The binder covers a surface made mostly of β-strands on the PTS HPr component phosphorylation site protein from Gemmiger. This surface offers exposed backbone for hydrogen bonding and hydrophobic side chains set among charged ones. Every complex described here is a computer model, and every outcome is a prediction drawn from it, not a measurement.

Target sequence: MVAHLLTASRAPGSTLDTGAEDAADCVRLFWRSFIMVKQVKVSNFTEVKGIVSAAAKCYNDVGVHDMKGSIADAKSILGMMSLDYSHPVKIVCEDERDLNSVVNAIKQ

Starting nanobody: QVQLQESGGGLVQAGGSLRLSCAASERLSSLVSMGWFRQGPGKEREFAAAISLVVDITYYADSVKGRFTISRDNDKNTVYLQMNSLKPDDTAVYYCAARPLRRFGPGRLERNYDYWGQGTQVTVSS

Structure prediction before any mutation:
Amino acid sequence: MVAHLLTASRAPGSTLDTGAEDAADCVRLFWRSFIMVKQVKVSNFTEVKGIVSAAAKCYNDVGVHDMKGSIADAKSILGMMSLDYSHPVKIVCEDERDLNSVVNAIKQ
Amino acid sequence: QVQLQESGGGLVQAGGSLRLSCAASERLSSLVSMGWFRQGPGKEREFAAAISLVVDITYYADSVKGRFTISRDNDKNTVYLQMNSLKPDDTAVYYCAARPLRRFGPGRLERNYDYWGQGTQVTVSS
């Protein structure tokens, strides 16, 4: 990988202090090149079950963060039921394919 | 393994401001969250504020919401707590705490934080 991408694509203050990960669907800056984040609104228990079922098929760990700082293992229904869904949650994974499979479970 | 060092505490009049700093011995990217707990005279240690470093979410105890702001500087491996409109009830030892990656559970419970600083005293006088 060419080192020149580090200087052009990462403005340290803007990417570290902004909500860039909230808007981005695929590629992250140097510090988060191995961690992908997508924000989703979870509206009912069927969607929670869908996330858990999809995450259980993933090779990688999948985390879900609520707005109160709770973090659940997306592979655990008990953990997922403990989150606050009154606001969108953030789904976190090291692998884009696994992340997308979990996010797509909600859209079904 | 991660060492945390607080600074910035002191004596301030009610209505005043202080900024606390917590420097980590390792990169913030090795942590899922960092935050502040406080212990007032004769009280149990309680959650004050934290930041989820991976997803950049800040969250606060109701007693400090709107007055305290948590932020970070990844280049300095440091998290800050800006405390405004201070009240005598804010008098406490303030502890920095951190959660390692893959630590699940509520972000307000101190048992979910593995690394702790020694604390810095904040005293708010009337």

Residues are numbered sequentially along each chain, not by an antibody scheme. Each design is made from, and compared with, the best so far, called the reference. All substitutions are in the binder, whose recognition loops are CDR1, CDR2 and CDR3.

## Design 1

What does G105R+D114L do in CDR3? The design is expected to be a much weaker binder. In the reference, Gly105 makes a backbone-to-backbone hydrogen bond with target Ile71, while Asp114 has no lasting contact. Arginine may crowd that close approach, but the variant cannot be placed reliably on the target.

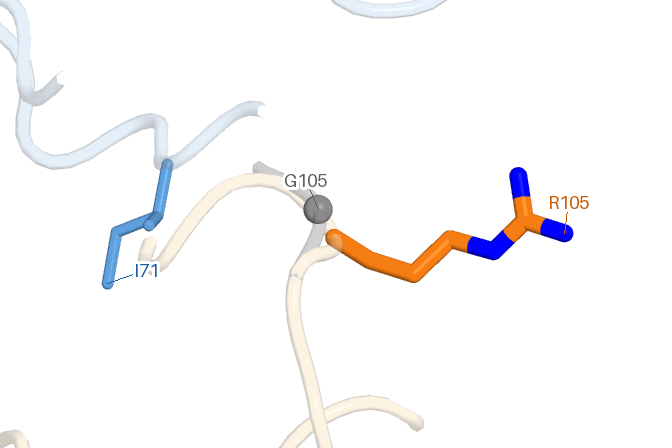
G105R near target Ile71, overlaid on the reference pose, with the old residue gray, the new orange and the target blue. Dashes in these pictures mark polar contacts in a single prediction; the description keeps to bonds found in a majority of the models.

## Design 2

How does G105D+G107S fare? It is expected to bind much more weakly, and its position is uncertain. The two CDR3 glycines bond to the backbone of target Ile71 and Gly69, respectively. Glycine allows turns that other residues resist, so either substitution might distort the loop.

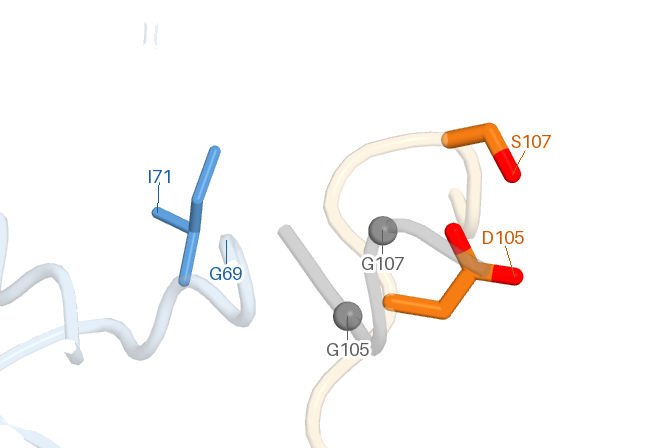
G105D+G107S beside target Gly69 and Ile71.

## Design 3

What about F104L+G105S? A much weaker binder is expected, with no dependable model of the complex. Phe104 in CDR3 lies against target Ile71, Ala72 and Asp73. Leucine lacks its broad ring, and serine may disturb the backbone bond next door.

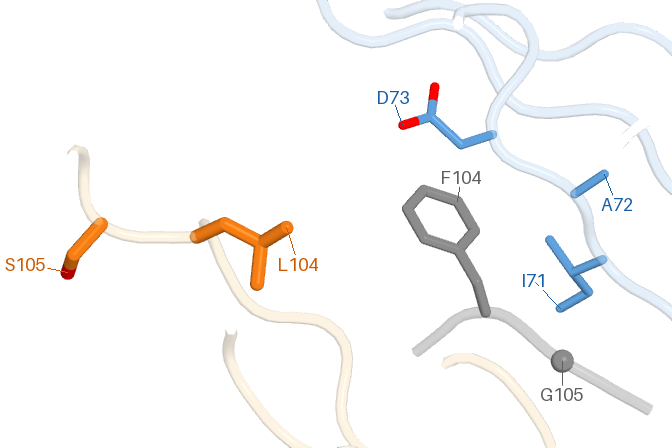
F104L+G105S overlaid on the reference pose, with target Ile71, Ala72 and Asp73.

## Design 4

What follows from V55Q+R108K? This design is expected to be a much stronger binder and becomes the reference. Val55 in CDR2 touches target Val37, His65 and Lys90, with a backbone hydrogen bond to Lys90. Gln55 instead hydrogen-bonds to the backbone of target His65 and Asp66 and rests against Asp66, Met67 and Lys90.

The binder shifts: its Val54 takes over the bond to target Lys90 and, along with its Val32, meets target His65, while its Ile57 and Tyr59 give up some packing. In CDR3, Arg108 only grazes target Lys68 and Lys108 has no steady partner. Glutamine's amide reaching exposed backbone is therefore the likelier explanation, though neither substitution is tested alone.

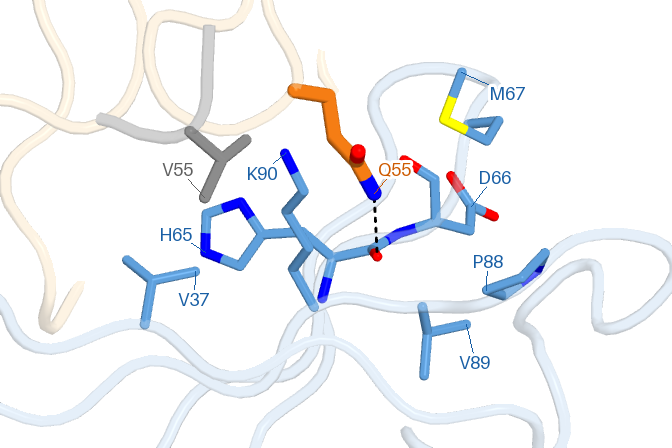
V55Q among target Val37, His65, Asp66, Met67 and Lys90.

## Design 5

How does CDR1 take R27P+V32I? The result is expected to be a much weaker binder, and its contacts are unresolved. Arg27 has no stable contact, whereas Val32 sits against target His65. The larger isoleucine may fit poorly there, or proline may bend the loop.

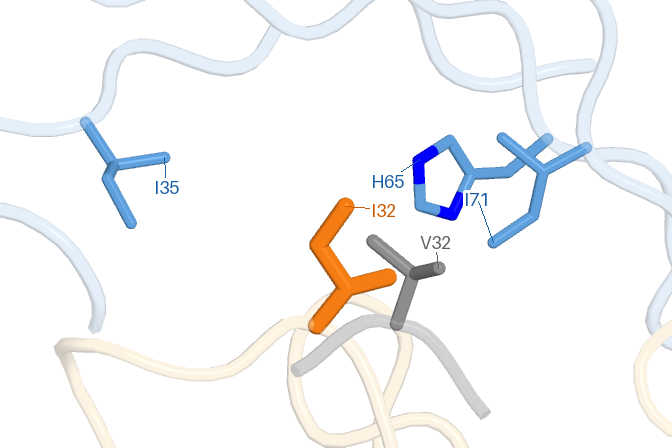
V32I with target Ile35, His65 and Ile71.

## Design 6

What happens with F104L+G105Q? Much weaker binding is predicted, with no clear placement on the target. As in design 3, the ring covering target Ile71, Ala72 and Asp73 goes together with the glycine bonded to Ile71, so their costs cannot be separated.

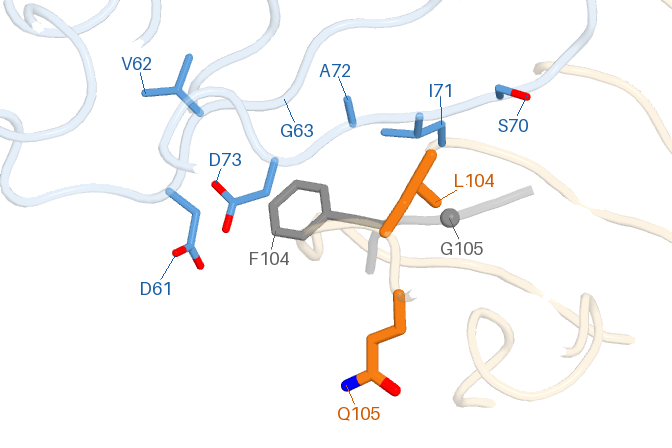
F104L+G105Q overlaid on the reference pose, near target Ile71, Ala72 and Asp73.

## Design 7

Where does Y59H+R103T lead? It is expected to be a weaker binder. Tyr59 in CDR2 touches target Gly69, while His59 touches both Lys68 and Gly69 and hydrogen-bonds to their backbone. Binder position 103 only brushes target Ile71 before and after. Meanwhile, binder Gln55 loses its packing against target Asp66 and Met67, which may outweigh the new bonds.

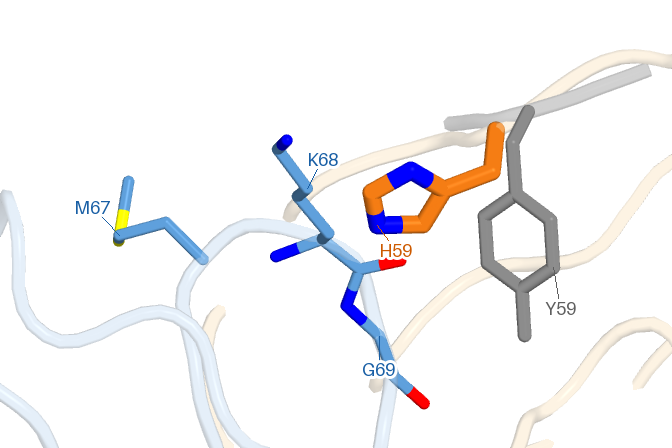
Y59H beside target Met67, Lys68 and Gly69.

## Design 8

What do the aromatic substitutions L31W+L101F bring? A much weaker binder is expected. Position 31 in CDR1 still hardly reaches target Ile35. In CDR3, Phe101 keeps leucine's contacts with target Ile35, Asp61, Val92 and Cys93 and adds Glu94. Binder Arg102 gains a salt bridge to target Glu94, while binder Val54 leaves target Val92. These changes, mostly gains, do not explain the drop.

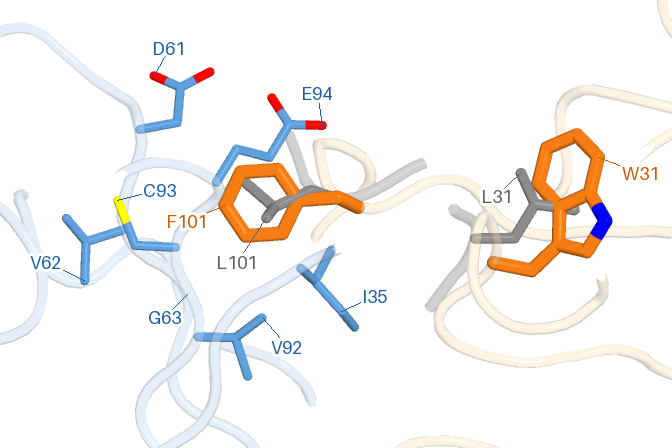
L31W+L101F with target Ile35, Asp61, Val92, Cys93 and Glu94.

## Design 9

How does Q55V+R99I+P106L compare? It is expected to be a far weaker binder, with no trustworthy pose. Valine cannot make glutamine's side-chain bonds to target His65 and Asp66. In CDR3, Arg99 lies against target Ile71, and Pro106 skims target Gly69 and Ser70. The starting design is placed on the target with Val55, so the CDR3 substitutions probably contribute.

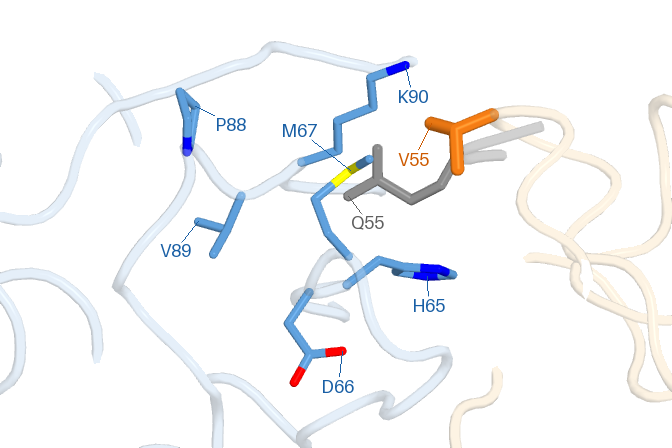
Q55V overlaid on the reference pose, near target His65, Asp66, Met67 and Lys90.

## Design 10

What comes of S30L+Q55K+I57Q? Binding is expected to be much weaker, and the complex is uncertain. Ser30 scarcely meets target Ser33 and Ile35. Lysine at binder position 55 would put a positive charge near target Lys90, and glutamine would replace Ile57's hydrophobic contact with target Met67 and Lys68. Either could be costly.

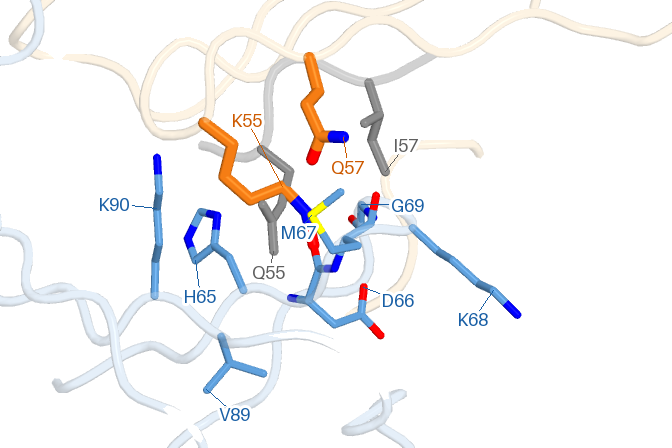
Q55K+I57Q with target His65, Asp66, Met67, Lys68 and Lys90.

## Design 11

What is the effect of F104Y+P106L? This design is expected to be a much weaker binder. Tyr104 covers target Ile71, Ala72 and Asp73 as phenylalanine does, and Leu106 only grazes target Ser70. The binder shifts, and its Gln55 parts from target Met67. The added hydroxyl or an altered loop shape may matter, but the contacts explain little.

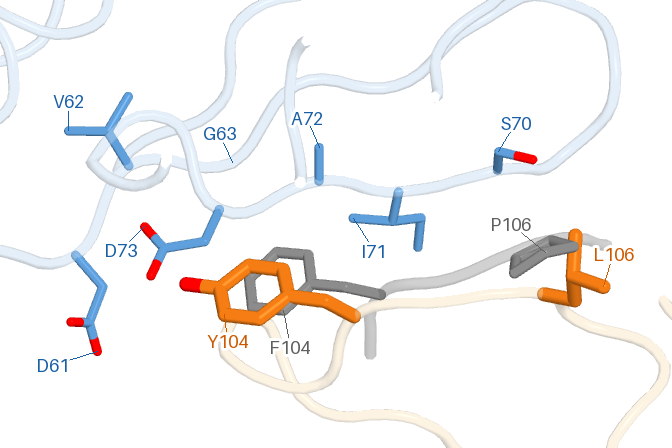
F104Y+P106L beside target Ser70, Ile71, Ala72 and Asp73.

## Design 12

And R27E+L101F+P106Y? The prediction is a much weaker binder that cannot be positioned with confidence. Arg27 and Pro106 have little or no contact, while Leu101 nestles against target Ile35, Asp61, Val92 and Cys93. L101F also appears in design 8, suggesting, without proof, that a ring is too bulky here.

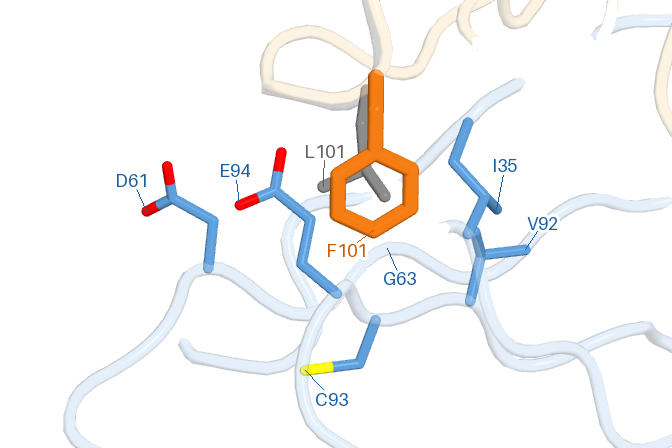
L101F overlaid on the reference pose, among target Ile35, Asp61, Val92 and Cys93.

## Design 13

What does Q55V+G105R give? It is expected to be a much weaker binder, with no reliable contacts to read. It removes the amide bonded to target His65 and Asp66 and the glycine paired with target Ile71, plausibly unsettling both CDR2 and CDR3.

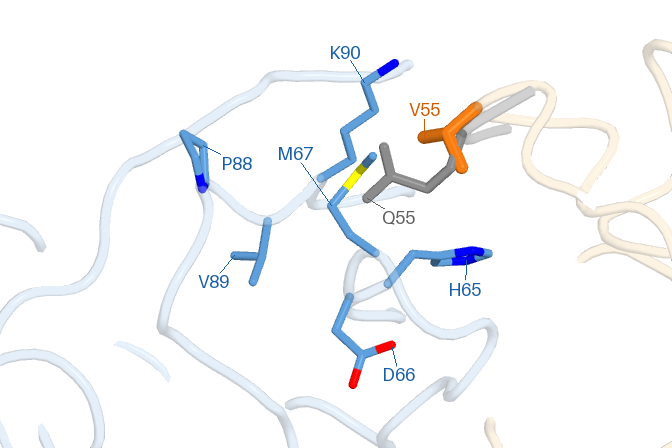
Q55V overlaid on the reference pose, with target His65, Asp66, Met67 and Lys90.

## Design 14

How does CDR3 respond to P106N+G107I+K108R? A stronger binder is expected, and it becomes the reference. The old residues touch the target faintly at most. Now Asn106 hydrogen-bonds to target Ser70, Ile107 rests on target Gly69 and pairs with its backbone, and the restored Arg108 bonds to the backbone of target Lys68.

As the pose shifts, binder Tyr59 gains bonds to the backbone of target Met67 and Gly69, although binder Val54 loses its bond to target Lys90 and binder Gln55 loses some packing. Fuller hydrogen bonding along this stretch of target probably explains the gain, but no single substitution can be credited.

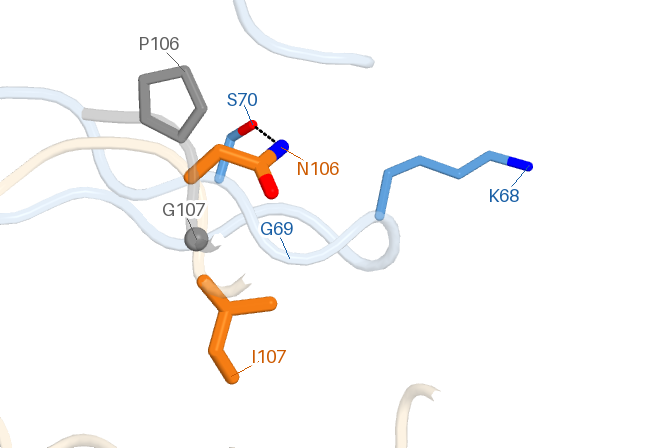
P106N+G107I along target Lys68, Gly69 and Ser70.

## Design 15

What does Q55V+G105R do on this reference? The design is expected to be a much weaker binder, and its placement is unclear. In the reference, Gln55 bonds to target Asp66 and touches Lys90, while Gly105 still pairs with target Ile71. The added CDR3 bonds apparently cannot make up for replacing both.

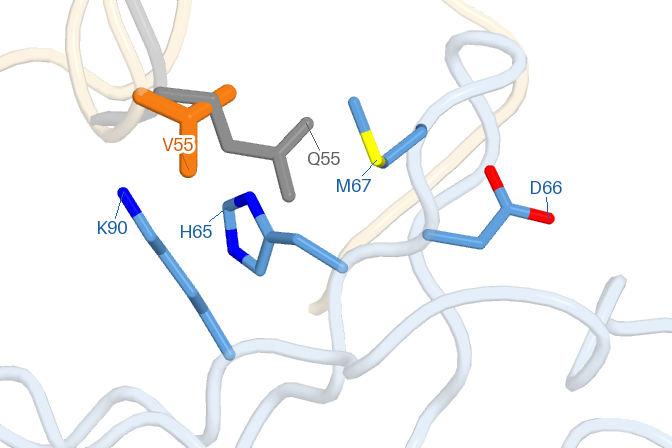
Q55V overlaid on the reference pose, beside target Asp66 and Lys90.

## Design 16

How does P100E+L101V turn out? It is expected to be a stronger binder and is carried forward as the reference. Neither proline nor glutamate at CDR3 position 100 holds a target contact. Leu101 touches target Ile35, Val92, Cys93 and Glu94, whereas Val101 keeps only Glu94.

The binder moves, separating its Val32 from target Ile71 and breaking the bond between its Asn106 and target Ser70. These losses do not explain the gain. A smaller side chain, or freedom from proline's rigid ring, may let the loop settle better.

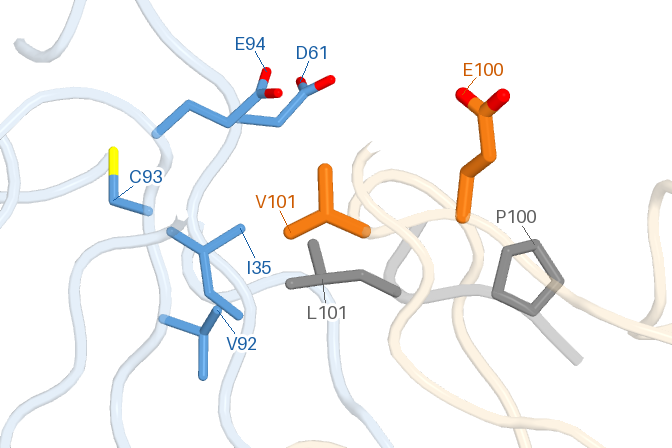
P100E+L101V with target Ile35, Val92, Cys93 and Glu94.

## Design 17

What happens when Q55V+G105R joins these changes? Much weaker binding is again expected, without a credible pose. The reference still uses Gln55 and Gly105 to bond to the backbone of target Asp66 and Ile71. The repeated result suggests that at least one of the two matters across these shifts in pose.

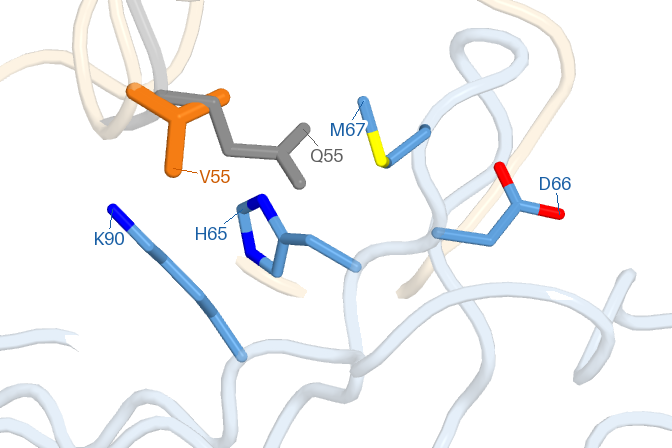
Q55V overlaid on the reference pose, near target His65, Asp66 and Lys90.

## Design 18

What results from S33T+R99D? The design is expected to be a much weaker binder, and the model leaves its position in doubt. Ser33 in CDR1 only brushes target Ile71, while Arg99 lies against that residue and bonds to the backbone of target Gly69. Aspartate is short, negative and lacks arginine's hydrogen-bond donors, so it probably fills neither role.

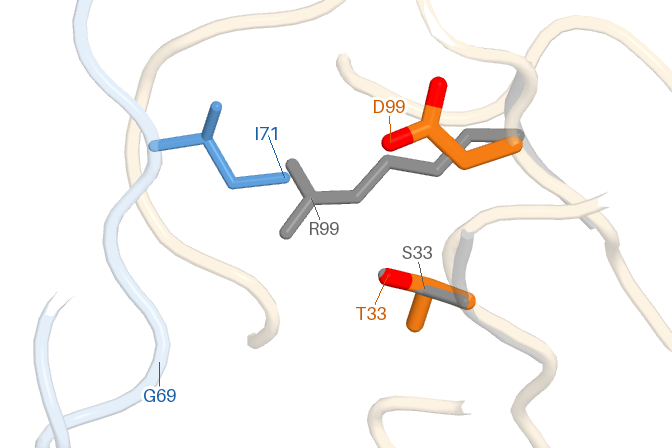
S33T+R99D overlaid on the reference pose, with target Gly69 and Ile71.

## What this target wants

Design 16 is the best overall and is expected to be a much stronger binder than the start, with a confidently modelled interface. It carries V55Q+P100E+L101V+P106N+G107I, with position 108 back at arginine.

Final sequence: QVQLQESGGGLVQAGGSLRLSCAASERLSSLVSMGWFRQGPGKEREFAAAISLVQDITYYADSVKGRFTISRDNDKNTVYLQMNSLKPDDTAVYYCAAREVRRFGNIRLERNYDYWGQGTQVTVSS

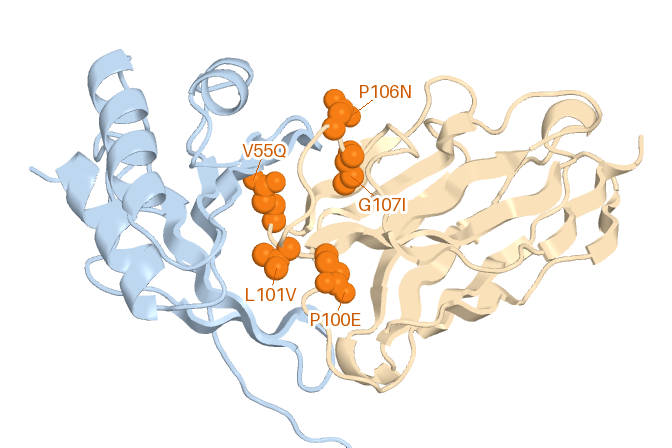
The final complex, with the target pale blue, the binder pale orange and the side chains that differ from the start as orange spheres.

The predictions favor a binder that hydrogen-bonds to the target's exposed backbone from Asp66 to Ile71. The binder does this with the long polar side chains of Gln55, Tyr59, Arg99 and Arg108, and with the backbone of Gly105 and Ile107. Hydrophobic contacts flank these bonds: Phe104 on target Ile71 to Asp73, Val54 on target Val37, His65 and Lys90, and Ile57 on target Met67. In the final model, CDR1 and nearby framework residues also meet the target around Phe30.

The predictions favor a modest aliphatic residue at binder position 101 and allow glycine at 107 to be replaced. They disfavor designs that replace Gly105, Phe104, Arg99 or Tyr59, put valine or lysine at 55, or place a ring at 101 or a bulky hydrophobic residue at 106. Because the substitutions always come in groups, each of these preferences is an inference, and extra contacts alone do not ensure stronger predicted binding.